The target is the bacterial [ribosomal protein bS18]-alanine N-acetyltransferase.

Target sequence: MNVENLSIRVVAEPDLDAILRIEEGCYPLPWSFQQFVQELENPVASLFVCEVENEIVGYICYWLIADEMQILNLAIAPKFRRKGVAAQLMTQAFSRCLPEHLSSVWLEVRAANQAAIALYQRHGFKQSGIRKAYYRDGEDAIVMVKTLKNQ

Starting binder: MKFPFKKPYSEEEYEILFNLLKEQKNRLRDALLNGSEDIEEIKDEIIEKLKENGFGEEAFEFFLFIFKLLVNKPDRAR

Backbone model:
């Protein structure tokens, strides 16, 4: 059930207002504008947006450190959820990093967020550990990893 | 991986840096998840390993930057 006319591109600074609106609608403790700017300036970070008919509907922020990707933020505007946008953002991120000797993808997710955990499991992630009281409100993070086949 | 260094290193030197970064990030992850080692001792040893392989301050600064990122990793719900 994929959205037609979807495109994914590198973020530009004017995009941050739209990204923040989605962020604030998705998370109880959203990233700030300055936090997004910091990742734009971070040499190991990448930030991509997904557009449908010139509307930003989702984004992904990740680090690539040696052979490892860490997904820091992945969010989809509510009216575009369950239409394959998250999968396409992740798949493009993996594809861009495969020539860089990518061997694993890691993320943290709130222990109570069963919907997100299930989504990641369907995409090949498995629980690898727990970071206790990782979030500011004291919730644990489930650490999940996707191992990519060596090529 | 692209290293943000002003002076070019050889391909062999970049391979050494890549493998050191790979090893040390894995070591740090294990320490953070399982308490296997003192994190401050890992930081000190990273600098010594870079020196042993002939690298200088630019590499030290980059590895310490990565160390800081991994220890203080931002989450979606700050």

All structures and binding effects here were predicted by computation, and none was measured.

The first variant, K73F, was predicted to impair binding severely. The binder's K73 had lain against target W63 and L72, hydrogen-bonded to Q70 and formed a salt bridge with E108. Phenylalanine offers a greasy surface but neither polar interaction, which may explain why no reliable complex emerged. The starting design remained the reference.

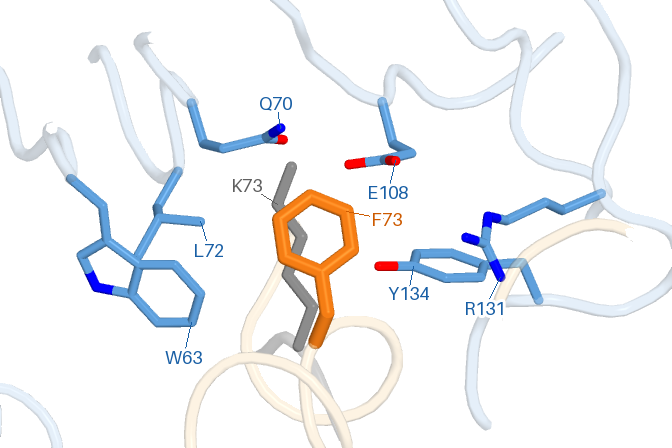
K73F near target W63, Q70, L72 and E108, with the old side chain gray, the new one orange and target residues blue. Each close-up shows one of several predicted models, with close polar atoms joined by dashes; a bond that most other predictions lack is treated as absent in the text.

With R29W and F65S together, the modelled interaction became much weaker. Binder R29 had paired with target E68 and rested against W106, while binder F65 had covered target N42 and P43. One swap removed a charge and the other a large nonpolar surface. The variant had no dependable pose, and either could have been responsible.

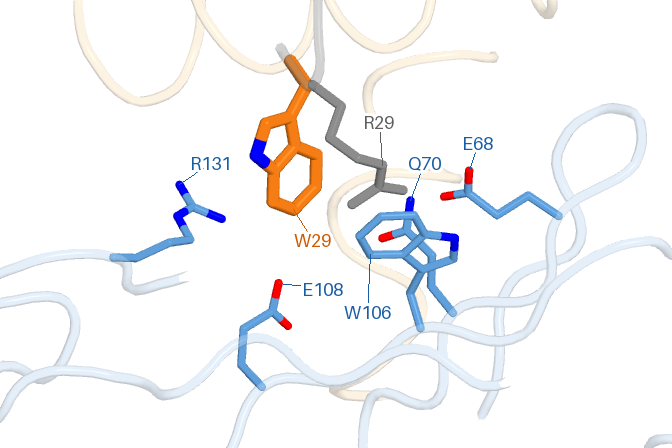
R29W, overlaid on the earlier pose, near target E68 and W106.

A77K left predicted binding essentially unchanged. The binder's alanine had only grazed target L29 and Y135, whereas lysine reached target R136 and made a backbone hydrogen bond to it. Nearby, binder D75 came close to the like-charged target E108, perhaps offsetting any gain. The swap was not kept.

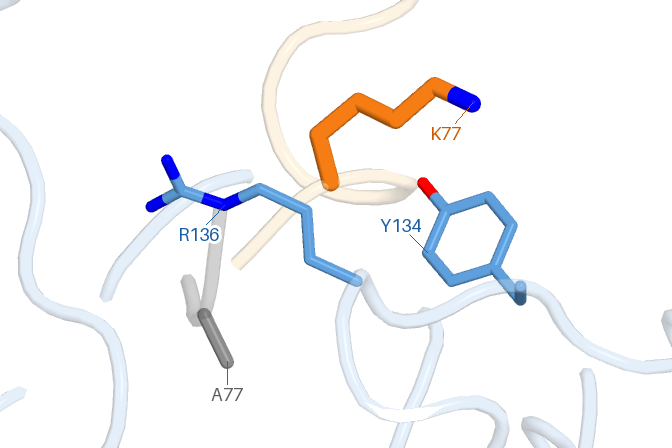
A77K beside target Y134 and R136, with the old binder overlaid on the new pose.

L69F gave a far poorer predicted binder. Leucine had sat against target W63. Phenylalanine kept that contact and added target N42, and binder L70 now touched W63 too. These contacts do not explain the loss, although the rigid ring may have fitted less comfortably than leucine.

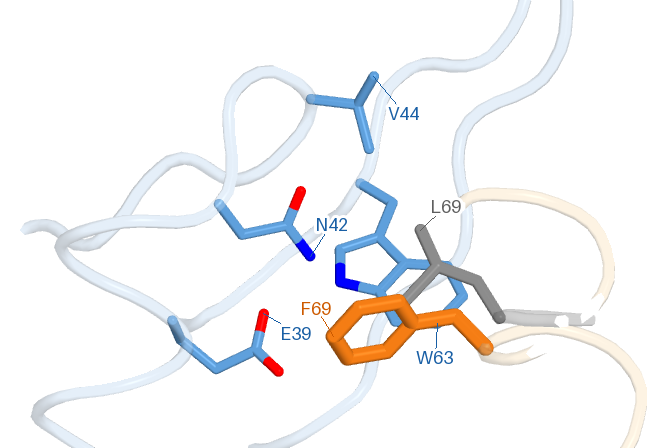
L69F among target E39, N42, V44 and W63.

Combining R29K with R76Y was predicted to impair binding greatly. Lysine at binder position 29 preserved the salt bridge to target E68 but lost the contact with W106. At position 76, tyrosine traded arginine's contact with target L72 for W31, E39 and W63, with hydrogen bonds to E39 and, through the backbone, W31. Binder R78 also gained contacts. The lost W106 contact or the bulky tyrosine may have outweighed these additions.

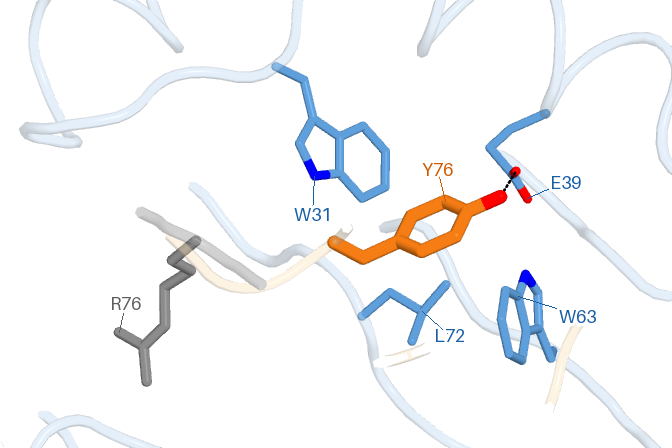
R76Y near target W31, E39, W63 and L72, with the old binder overlaid on the new pose.

The modelled interaction also got much weaker with K25R and R76M. Arginine at binder position 25 retained the salt bridges to target D67 and E68 but no longer touched I65. Methionine at 76 kept target L72 and added W31 and W63. However, the binder shifted, losing the hydrogen bond from its M1 to target E100 and the contacts of its P4 and F18 with target P43 and D67. Gains at one end of the interface seemed to come at the other's expense.

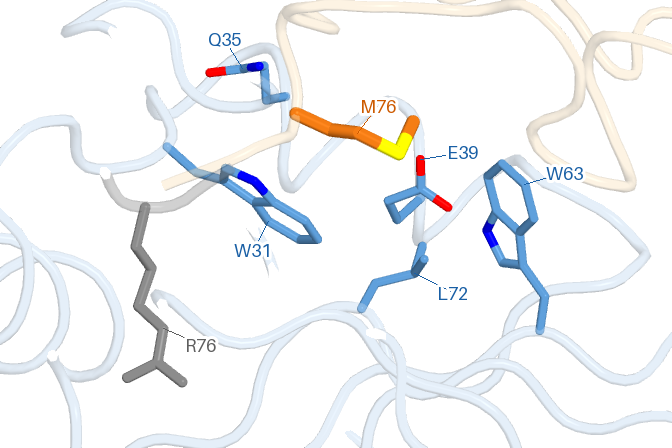
R76M near target W31, W63 and L72, with the old binder overlaid on the new pose.

R76L alone was predicted to improve binding, and this variant became the reference. Leucine gave up target L72, settled against W31 and W63, and made a backbone hydrogen bond to W31. Binder P74 gained target Y134, and binder R78 gained target W31 and N73. A compact nonpolar side chain plausibly suited the tryptophans better than a charged one. Tyrosine and methionine had reached them too, but their accompanying swaps prevented a clean comparison.

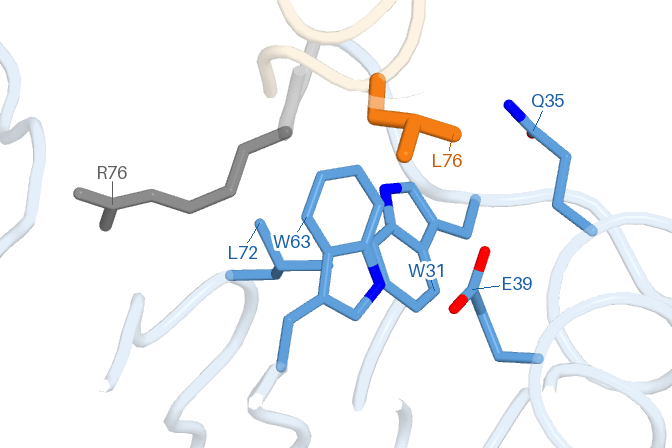
R76L near target W31, Q35, W63 and L72, with the old binder overlaid on the new pose.

Adding P74D and R78S produced a much poorer predicted binder, with no trustworthy pose. Binder P74 had leaned on target Y134. Binder R78 had formed a salt bridge with target E23, hydrogen-bonded to Y27, N73 and the L72 backbone, and lain against W31. Serine is probably too short to span that network, though the new aspartate may also have contributed.

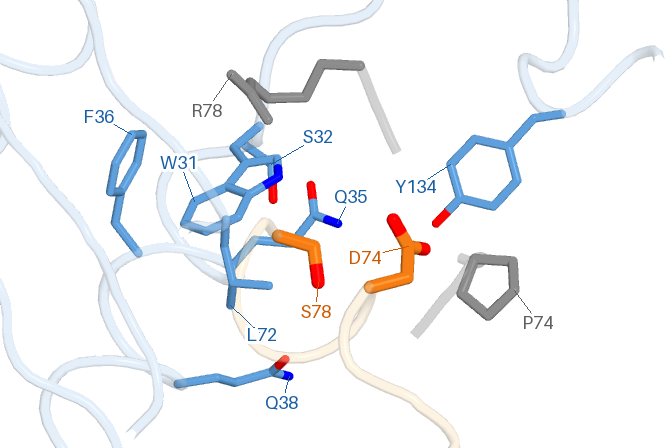
P74D and R78S, overlaid on the earlier pose, with target W31, Q35, L72 and Y134.

R78Q by itself was predicted to weaken binding sharply, and again the binder could not be placed reliably. Glutamine can donate hydrogen bonds, but it is shorter than arginine and cannot form the salt bridge with target E23. Polarity alone appeared insufficient here.

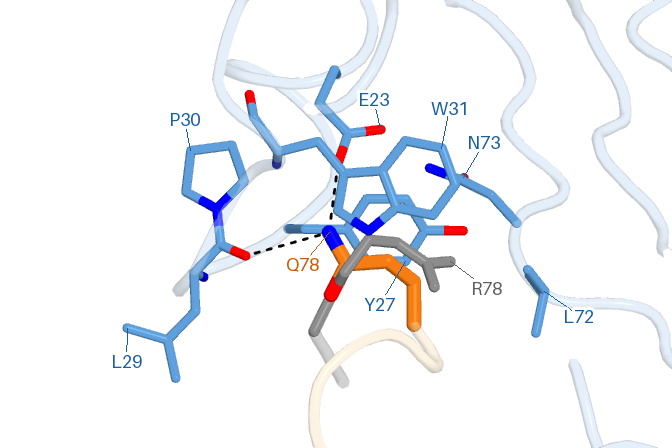
R78Q among target E23, Y27, W31, L72 and N73.

The pair S10T and P74A made no appreciable difference to predicted binding. Neither serine nor threonine at binder position 10 touched the target consistently, and alanine at 74 maintained proline's contact with target Y134. That contact apparently did not need the proline ring. The reference was unchanged.

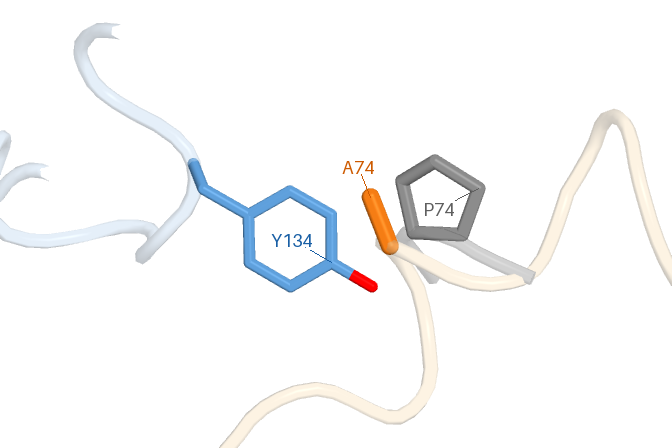
P74A beside target Y134.

K25M with L69V made the modelled interaction far weaker and left no credible pose. Methionine removed the charge with which binder K25 had engaged target D67 and E68, while valine shortened the binder side chain that had met target W63. Both were plausible causes, and this variant could not separate them.

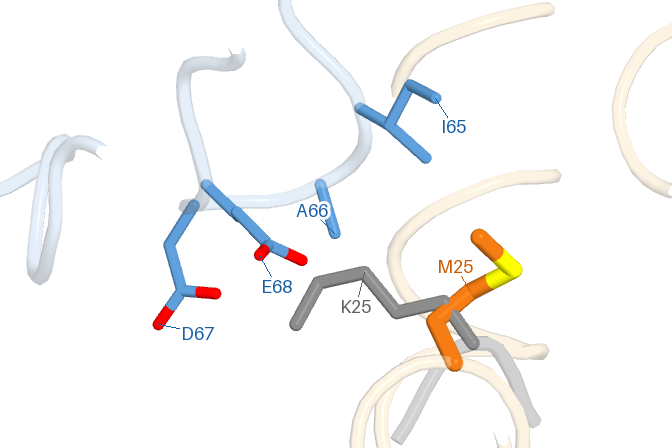
K25M near target I65, A66, D67 and E68.

A large predicted loss of binding also followed I66A with K73D, for which no convincing complex was found. Alanine removed most of the side chain that binder I66 had pressed against target V44 and I65. Aspartate reversed the charge of binder K73, probably turning attraction to target E108 into repulsion, although its effect was not isolated.

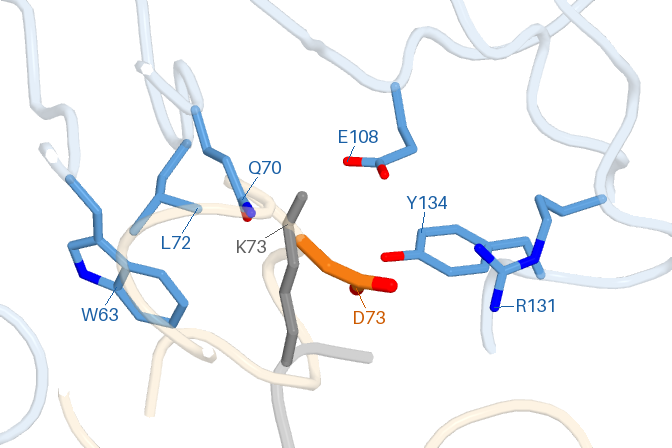
K73D, overlaid on the earlier pose, near target W63, Q70, L72 and E108.

L70E was predicted to impair binding heavily. The binder's leucine had nestled against target W63 and I65. Glutamate left both, making a backbone hydrogen bond to target R131 in a shifted pose, and binder M1, P4 and F18 lost contacts. The cost of burying a carboxylate on a hydrophobic patch probably drove the rearrangement.

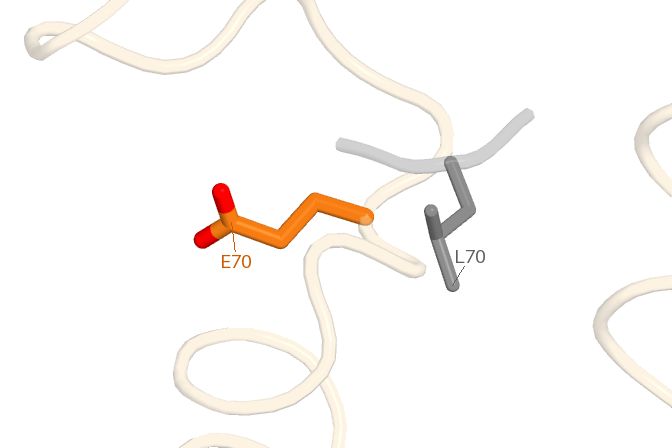
L70E, with the old binder overlaid on the new pose and no target residue near enough to draw.

With K25R and L33M, the modelled interaction got stronger, and both swaps were carried into a new reference. Arginine at binder position 25 kept lysine's contact with target I65 and its salt bridges to D67 and E68, and added a hydrogen bond to the I65 backbone. At position 33, leucine had touched only target R131, whereas the longer methionine also reached G129 and V143. Either or both could have helped. K25R had fared badly alongside R76M, so it was no guarantee of a gain.

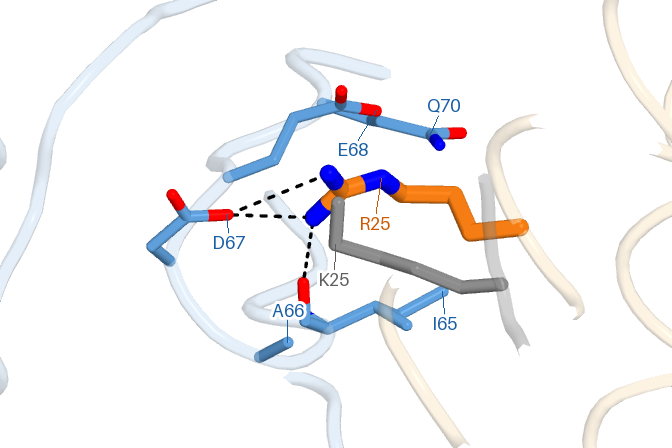
K25R near target I65, A66, D67 and E68.

M1L combined with K73H was a far poorer predicted binder and had no well-defined pose. Binder M1 had lain along target L64, I65 and A66, with a backbone hydrogen bond to E100. Histidine at binder position 73, shorter than lysine and mostly neutral, was unlikely to preserve the salt bridge to target E108. This fitted the other replacements of K73, but a contribution from M1L could not be excluded.

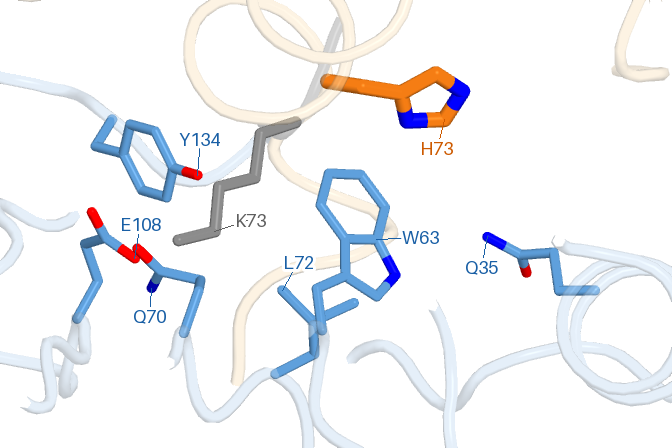
K73H near target W63, Q70, L72 and E108.

Together, L70E and R78Q were predicted to reduce binding drastically. Binder residue 70 lost target I65 and merely brushed R131, while residue 78 kept only a contact with target Y27 from its former network. The pose moved, pulling binder M1 off target I65 and A66, and binder P4 off target P43. Each swap had already been unfavorable alone.

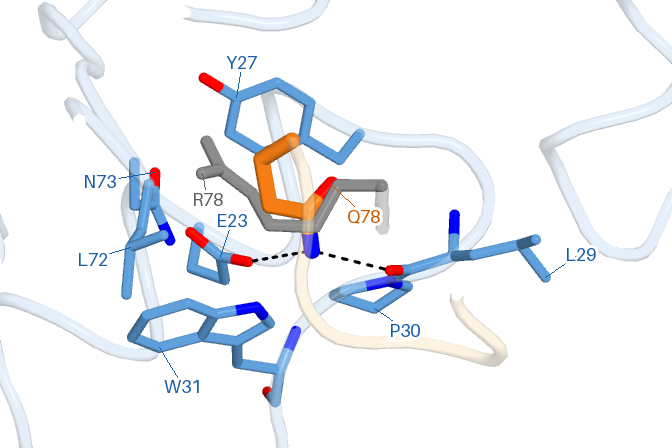
R78Q of the double variant near target E23, Y27, W31 and N73.

R78Q alone, now made in the reference carrying R25 and M33, again left the modelled interaction much weaker. This time there was a pose to inspect. Glutamine still touched target Y27, W31 and N73, but the salt bridge to E23 became an ordinary hydrogen bond, and the hydrogen bonds to Y27 and N73 disappeared. Binder M33 also lost target G129. Filling the site was apparently no substitute for arginine's charge and reach.

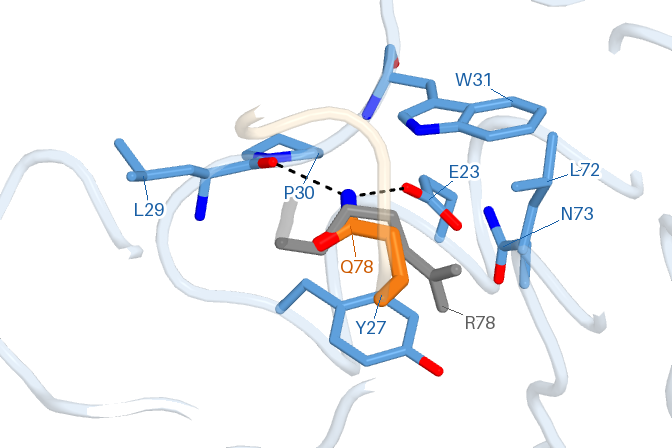
R78Q among target E23, Y27, L29, W31, L72 and N73.

The best design carried K25R, L33M and R76L. It was a far better predicted binder than the start, with a confidently modelled interface.

Final binder: MKFPFKKPYSEEEYEILFNLLKEQRNRLRDALMNGSEDIEEIKDEIIEKLKENGFGEEAFEFFLFIFKLLVNKPDLAR

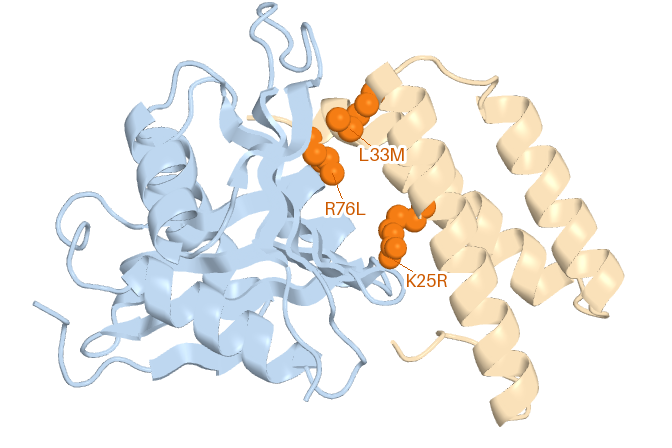
The final complex, with the target pale blue, the binder pale orange and the changed side chains as orange spheres.

The predictions favor a binder that meets this target's acidic residues with long, positively charged side chains. The clearest cases are binder R78, facing target E23, Y27 and N73, and binder K73, facing target E108 and Q70. Binder R25 and R29 similarly serve target D67 and E68, although they were changed only in combinations.

Between these charges, the predictions favor nonpolar side chains of moderate size: binder L76 against target W31 and W63, L69 against W63, and L70 against I65. Binder M1, F65 and I66 extend that surface, and M33 suits the patch at target G129, R131 and V143, but none was tested alone. Binder positions 10, 74 and 77 tolerated some change.

The changes to avoid, on these predictions, are removing the positive charge at binder position 73 or 78, putting an acid at 70, and enlarging 69 to phenylalanine. Extra contacts are not enough in themselves, particularly when they come with a shift that loosens the rest of the interface.